# Side-chain swaps in a minibinder for the ribonuclease P protein

The starting design is a 70-residue minibinder modelled against the protein component of ribonuclease P from Bacteroidota. Its first helix lies across the target's strands, while its second helix rests against a target helix.

Target sequence: MVLKEKFTFKKAERLKSRKRIEQLFREGKHFFQYPFKVYFKASSPDGSIHRGAPLQAGVGVSSRNFKKAVERNRVKRVVRECYRLQKSPLHEQLLKSGHNLDLFFIYTARELPDFPVLKEKLQLILSRLILLINEKNTPDI

Starting design: PPPSRAEQRSEFRDLYDVMEAIAEDGGDGAADIDEDADGDTVDEDGYYLFSRKQALAMIERLRELMRELQ

Computed backbone of the complex, before any changes:
Amino acid sequence: MVLKEKFTFKKAERLKSRKRIEQLFREGKHFFQYPFKVYFKASSPDGSIHRGAPLQAGVGVSSRNFKKAVERNRVKRVVRECYRLQKSPLHEQLLKSGHNLDLFFIYTARELPDFPVLKEKLQLILSRLILLINEKNTPDI
Amino acid sequence: PPPSRAEQRSEFRDLYDVMEAIAEDGGDGAADIDEDADGDTVDEDGYYLFSRKQALAMIERLRELMRELQ
């Protein structure tokens, strides 16, 4: 089967640029879909023909909701796992369209996630993002 | 319509709260590795998003932006 092909979340797919994260929160769009607040910003490549990592994502957990680092670590780990398992359709859509997408997921619940439930919730969010990106007539602004 | 100044400030506050947690944890991704198990250098470079230093720099920048929007 495809276990060796892996649902990876490589370093290049992590949203790490401070400037891009600032731009995402300044200029991007967001929506709430429990348990996440989802920030996103689509953009076209600037004329360079790079196809490295069109989909970059970050995950955040507030210390207001979880006081212990162990709890924040568990939340981030579960969210990344759910994302890694389910991001491929969105990634493929971006490759086809030639767009880049920056994402930031903020976990807003005060309880530790239940993996099957979170996986379902995140799948719905990723499907919604595909629909939003396919509205290519919508400007990035 | 463009977001109000209050809405924009609130959005920056969301990121600020996340960056505070990262700084408290000693860097994003460091918390994915058991700190007790590793008193050493963290060498799994595929897992860090922000170092503590980078999180603190972002916090300082976000404080400036939020003040500007008051």

Every structure and binding outcome here is computed, and nothing has been measured.

On helix 1, binder F12, L15 and V18 cover a hydrophobic patch that includes target I21, F25, F104 and I106. Binder D14, D17, D25 and D28 form salt bridges with target K37, R64, R72, K76 and R80. Each mutant is compared with the parent, meaning the best design at that point.

## Strand 2 and the helical faces

Versus the parent, the mutant with L to R at position 49 is predicted to bind worse. Binder L49, on strand 2, rests against target R14, whereas R49 only grazes target K16, S17 and R18, and the binder sits differently. A positive charge is probably unwelcome along so basic a stretch. The parent keeps L49.

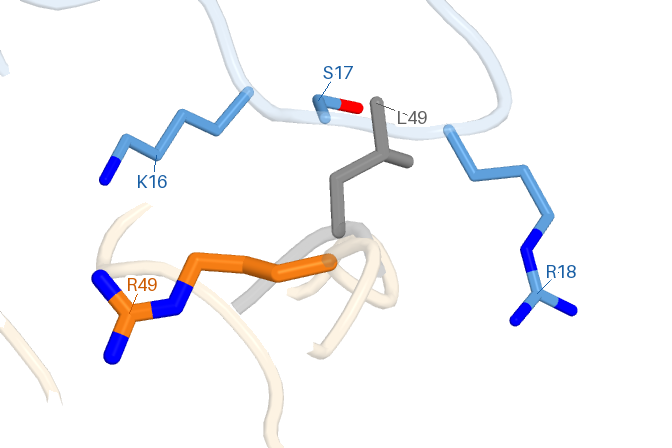
L to R at position 49, with the old binder laid onto the new pose, the old side chain gray, the new one orange, and target K16, S17 and R18 blue. Each close-up shows one of several predicted models, with close polar atoms joined by dashes; only those that persist from model to model count as bonds in the text.

With A to Q at position 21 installed, the design is expected to be a far inferior binder. Binder A21, on helix 1, sits against target S63. Q21 instead reaches target V61 and R72 and hydrogen bonds to the V61 backbone. The binder shifts and gains hydrogen bonds elsewhere, but its F12, L15 and D17 lose their contacts with target F25, I21 and R64, respectively. Making room for glutamine seems to cost more than it returns, so A21 stays.

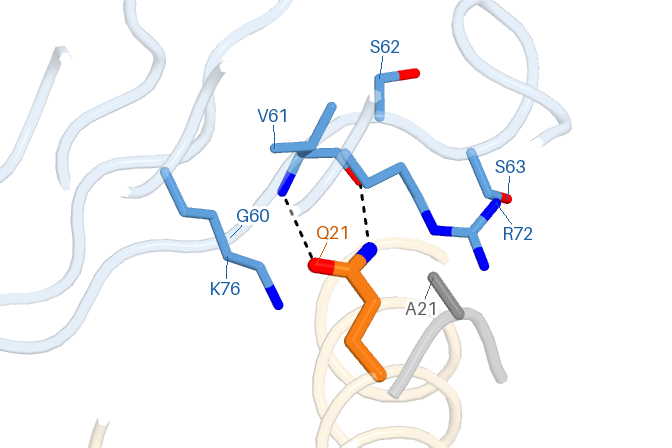
A to Q at position 21, with target V61, S63 and R72 among the residues shown.

The next mutant carries A to I at position 21, and its predicted binding is far weaker than the parent's. Where alanine nestles against target S63, isoleucine leaves the binder with no reliable placement. Its branched side chain may be too bulky beside this target loop, and the swap is dropped.

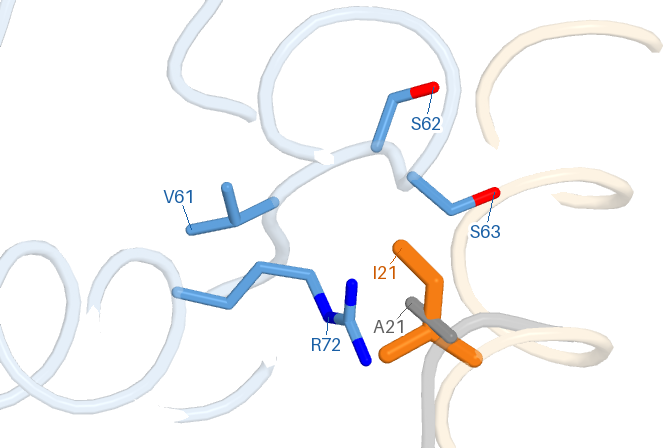
A to I at position 21, with target V61, S62, S63 and R72.

Compared with the parent, L to F at position 65 gives worse modelled binding. Binder L65, on helix 2, leans on target E22, but F65 finds no lasting partner and the binder adopts a different pose. A rigid ring may not fit where leucine does. L65 is retained.

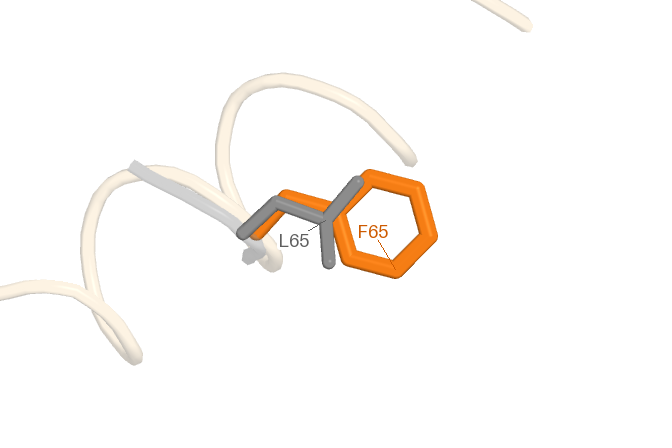
L to F at position 65, with the old binder overlaid on the new pose and no target residue near enough to draw.

With A to H at position 21 in place, the binder is predicted to be far poorer. The alanine contact with target S63 again gives way to a complex that cannot be placed with confidence. Since an amide, a branched hydrocarbon and a ring all fare badly, size is the likeliest shared problem. The parent is unchanged.

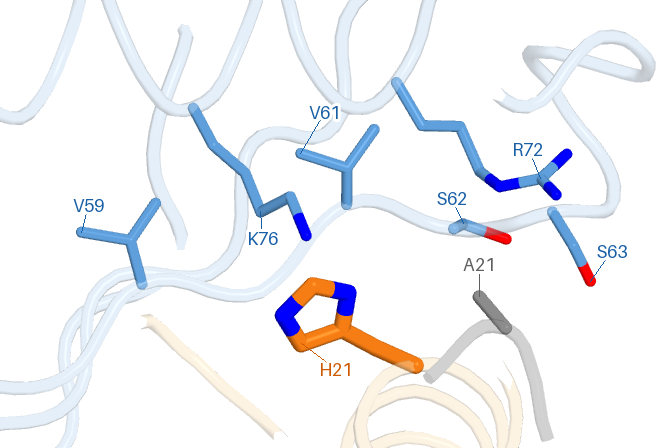
A to H at position 21, with target V59, V61, S62, S63, R72 and K76.

For the mutant with L to I at position 15, computed binding is far weaker than the parent's. Binder L15 presses against target I21 and F25 from helix 1, while the isoleucine version has no dependable pose. Branching next to the backbone could spoil the fit or strain the helix, although there are no firm contacts to test either idea. Leucine stays.

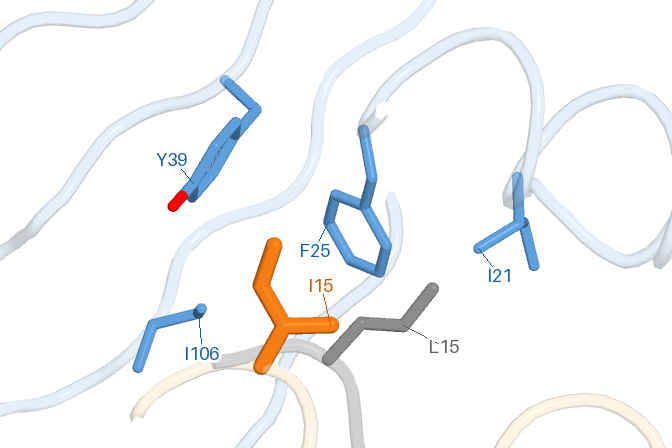
L to I at position 15, with target I21, F25, Y39 and I106.

Against the parent, the mutant with L to F at position 15 is expected to bind worse. The ring keeps leucine's contact with target F25 but loses target I21. As the pose shifts, binder D14 settles against target K37, while binder A21 leaves target S63 and binder M58 leaves target R18. The extra bulk appears to nudge the helices out of place, and the swap is set aside.

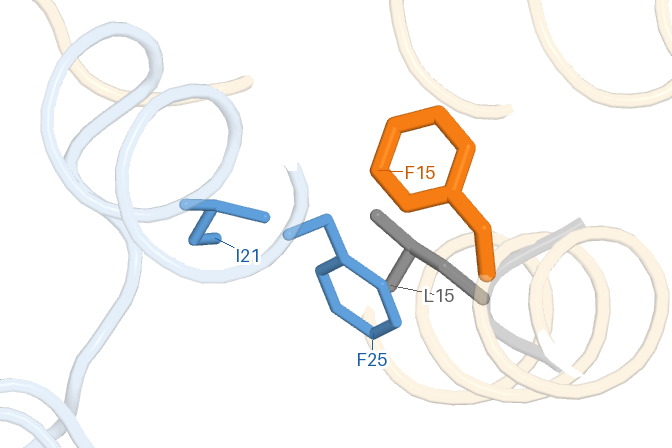
L to F at position 15, with target I21 and F25.

## The loops and the hydrophobic patch

With G to E at position 39 installed, the design is predicted to be a superior binder. Binder G39, in a loop, has no persistent target contact, whereas E39 hydrogen bonds through its own backbone to target K16. Because that bond does not use the side chain, the benefit may be indirect: glutamate restricts a loop more than glycine does, and its charge complements this basic region. This mutant becomes the parent.

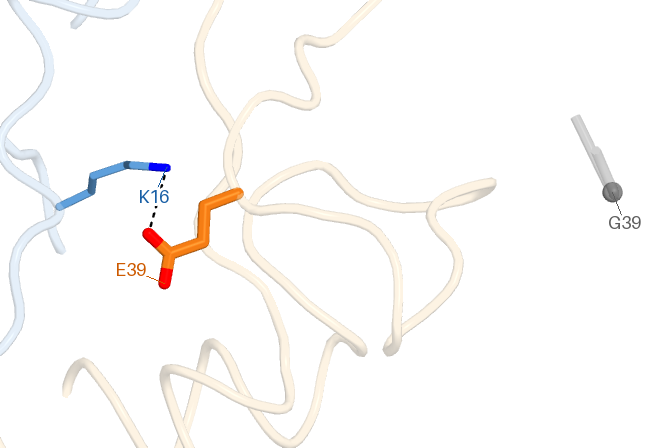
G to E at position 39, with target K16 and the old binder overlaid on the new pose.

The next swap is L to M at position 15, and modelled binding is far weaker than that of the new parent. Binder M15 still touches target I21 and F25 and also reaches F104, while binder R61 stops resting against target E22. These contacts do not explain so large a drop. Given the isoleucine and phenylalanine results, leucine's particular shape seems to matter, and it is kept.

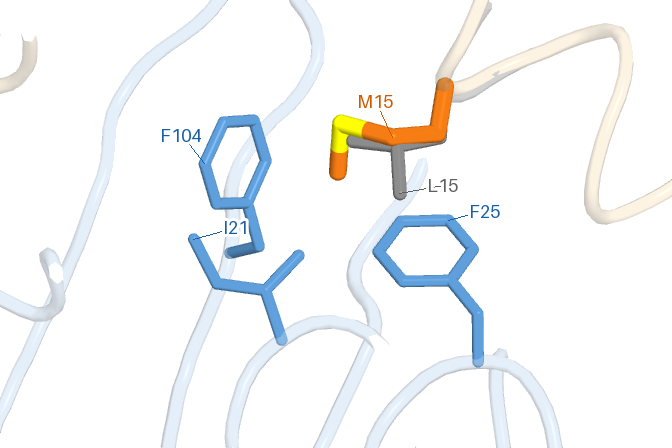
L to M at position 15, with target I21, F25 and F104.

Versus the parent, the mutant with D to W at position 28 is computed to bind far worse. Binder D28, in a loop, forms salt bridges with target K76 and R80, whereas W28 merely brushes target N73. In the shifted pose, binder D43 pairs with target R80, but binder D14 loses its hydrogen bond to target Y39. Removing the acid from this basic site is the probable cause, and D28 remains.

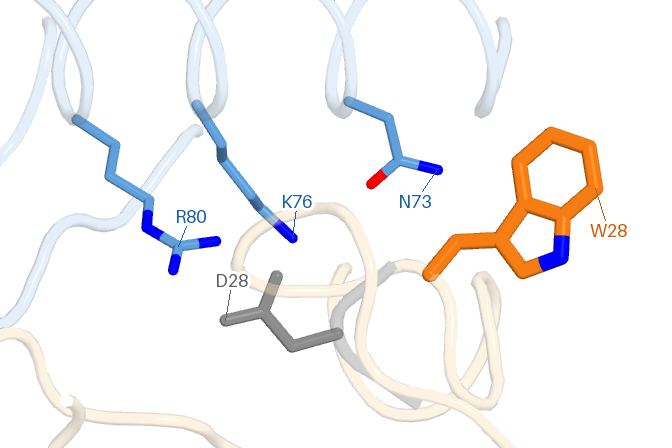
D to W at position 28, with target N73, K76 and R80.

With M to Q at position 58, the design is expected to be a much poorer binder. Binder M58, on helix 2, lies against target R18 and I21. Q58 holds no steady contact, and the binder sits differently. Glutamine is similar in length, but its polar amide is presumably a poor partner for the hydrocarbon of target I21. Methionine is retained.

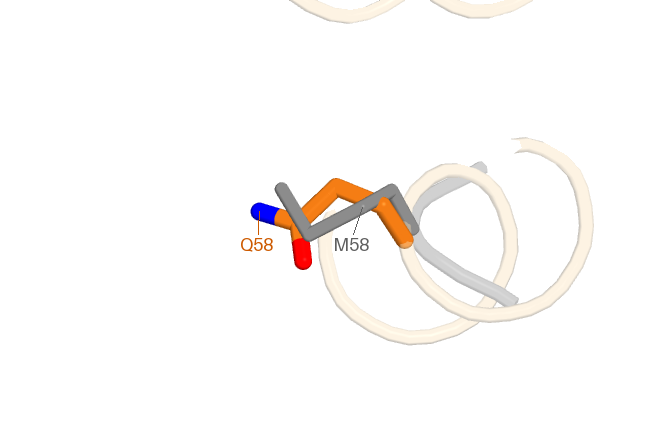
M to Q at position 58, with the old binder overlaid on the new pose and no target residue within drawing range.

For the mutant with D to P at position 40, predicted binding is weaker than the parent's. Binder loop residue D40 lies against target K11 and forms a salt bridge with it. P40 has no stable partner, and the pose changes. In this parent, proline's rigidity apparently does not make up for the lost charge pair, so the swap is not kept.

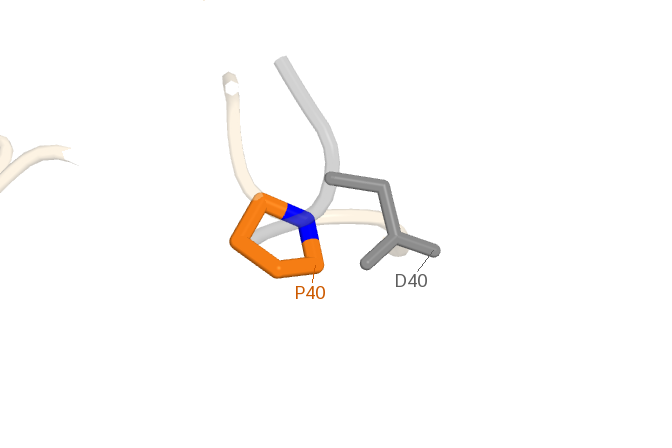
D to P at position 40, with the old binder overlaid on the new pose and no target residue close enough to show.

## The aromatic edge and the loop after helix 1

Relative to the parent, E to I at position 11 gives better predicted binding. Binder E11, on helix 1, touches target H30 and Y39 and hydrogen bonds to H30. I11 gives up that bond, stays against both rings and adds target F25. A nonpolar side chain probably suits this aromatic cluster better than a charge that must shed water to enter it. I11 joins E39 in the parent.

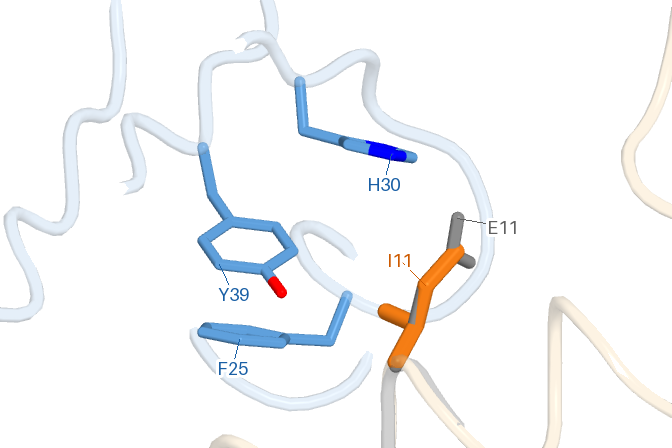
E to I at position 11, with target F25, H30 and Y39.

With I to A at position 33 installed, the design is modelled as a roughly equivalent binder. Neither side chain at this binder loop position keeps in contact with the target, which may be why trimming it matters little. The parent keeps I33.

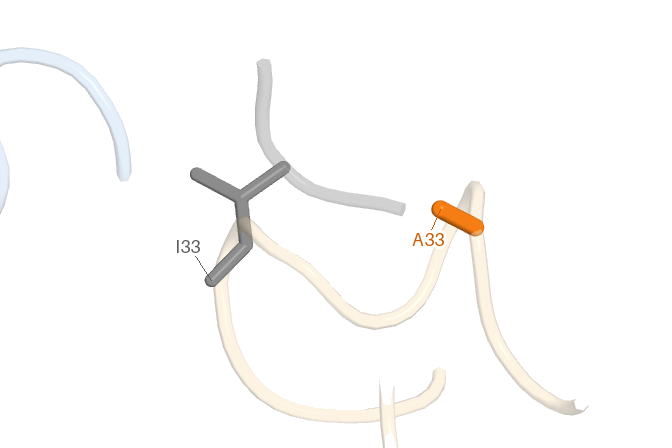
I to A at position 33, with the old binder overlaid on the new pose and no target residue near enough to appear.

The next mutant carries D to E at position 28, and its computed binding is about on par with the parent's. Binder E28 preserves the salt bridges to target K76 and R80 and also lies against K76, while binder D14 loses its packing against target Y39. Taken with the tryptophan result, this suggests that charge matters more here than exact reach. D28 stays.

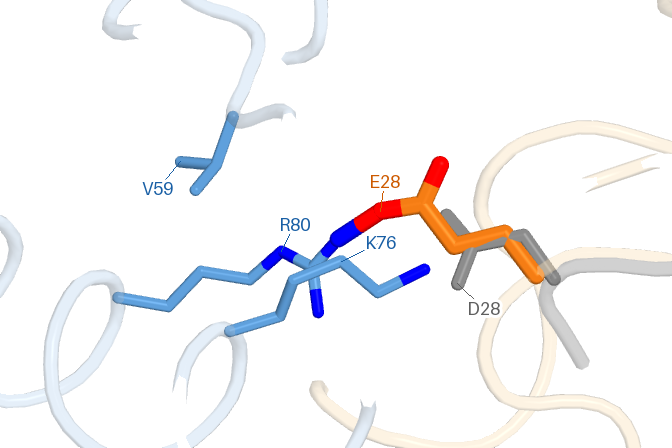
D to E at position 28, with target V59, K76 and R80.

## The strands and the neighboring loop

Versus the parent, the mutant with Y to M at position 47 is predicted to bind better. Binder Y47, on strand 2, touches target R80 and hydrogen bonds through its backbone to target R14. M47 instead lies between target strand residues A57, G58 and V59 and target helix residues R80 and Y83. Binder D45 and F50 gain contacts with target K87 and F104, respectively, though binder D14 no longer packs against target K37. The slim, flexible side chain seems to enter a groove that tyrosine fits less well. M47 is carried forward.

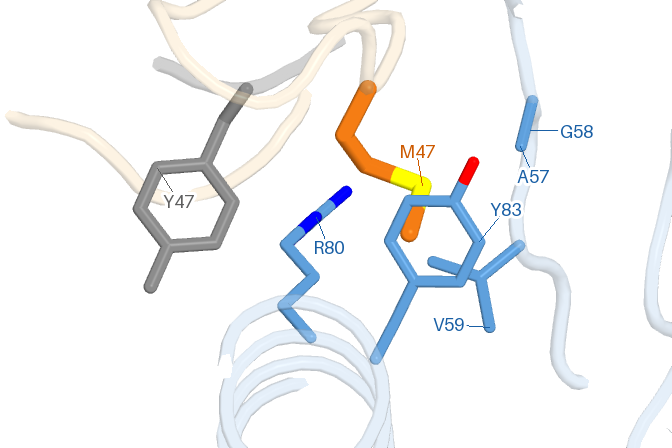
Y to M at position 47, with target A57, G58, V59, R80 and Y83 and the old binder overlaid on the new pose.

With D to P at position 40 installed in this parent, the design is expected to be a superior binder. Here binder D40 rests against target R14 and has no salt bridge with target K11 to lose. P40 sits against target S17, and neighboring binder E39 now touches target L15 and hydrogen bonds to the backbone of target L15 and R18. Binder F50 and R61 lose their packing against target F104 and E22, respectively. Proline may hold the loop in a shape that presents E39 to the target. The same swap fares worse without I11 and M47, so its value appears to depend on how the rest of the binder sits. This time it is kept.

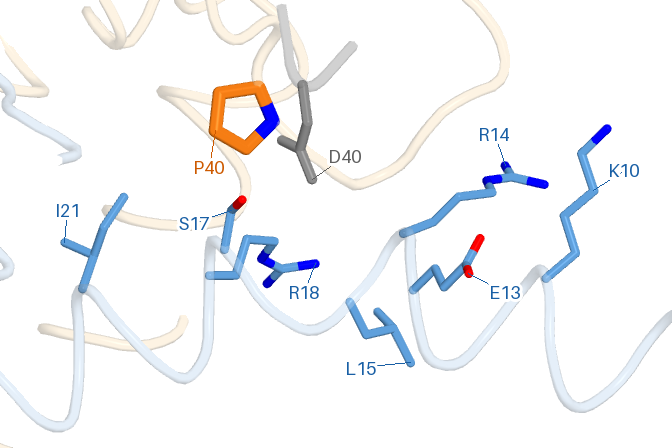
D to P at position 40, with target R14, L15, S17 and R18 among the residues shown.

## The whole interface

The best design overall combines I11, E39, P40 and M47. It is predicted to bind far better than the starting design, and its interface is modelled with confidence.

Final design: PPPSRAEQRSIFRDLYDVMEAIAEDGGDGAADIDEDADEPTVDEDGMYLFSRKQALAMIERLRELMRELQ

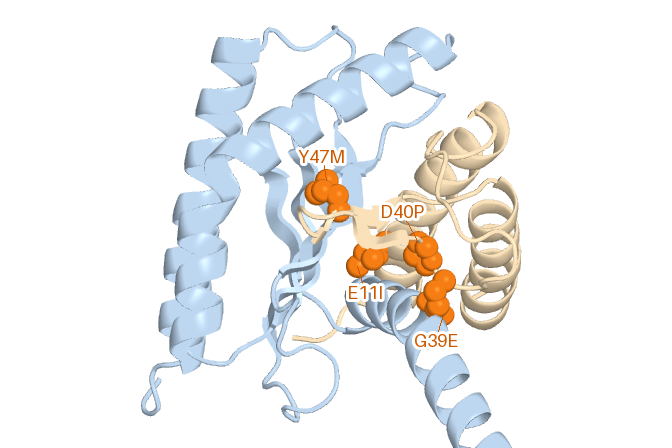
The whole final complex, with the target pale blue, the binder pale orange and the side chains that differ from the start as orange spheres.

For this target, the predictions favor a closely fitted nonpolar center. That means isoleucine at binder position 11 against target F25, H30 and Y39, leucine at 15 against target I21, F25 and F104, and methionine at 58 against target I21. They also favor methionine at 47 between the target's strand and helix, where the flanking binder G46 and Y48 pair backbone to backbone with target A57.

Around that center, the predictions favor acids facing the basic surface. Either aspartate or glutamate serves at binder position 28, opposite target K76 and R80. Glutamate at 39 engages the backbone of target L15, S17 and R18, with proline at 40 favored once I11 and M47 are present.

The predictions argue against enlarging binder A21, replacing the acid at 28 with a bulky ring, or placing arginine at 49, glutamine at 58 or phenylalanine at 65. At binder position 15, even the hydrophobic substitutes isoleucine, methionine and phenylalanine are best avoided.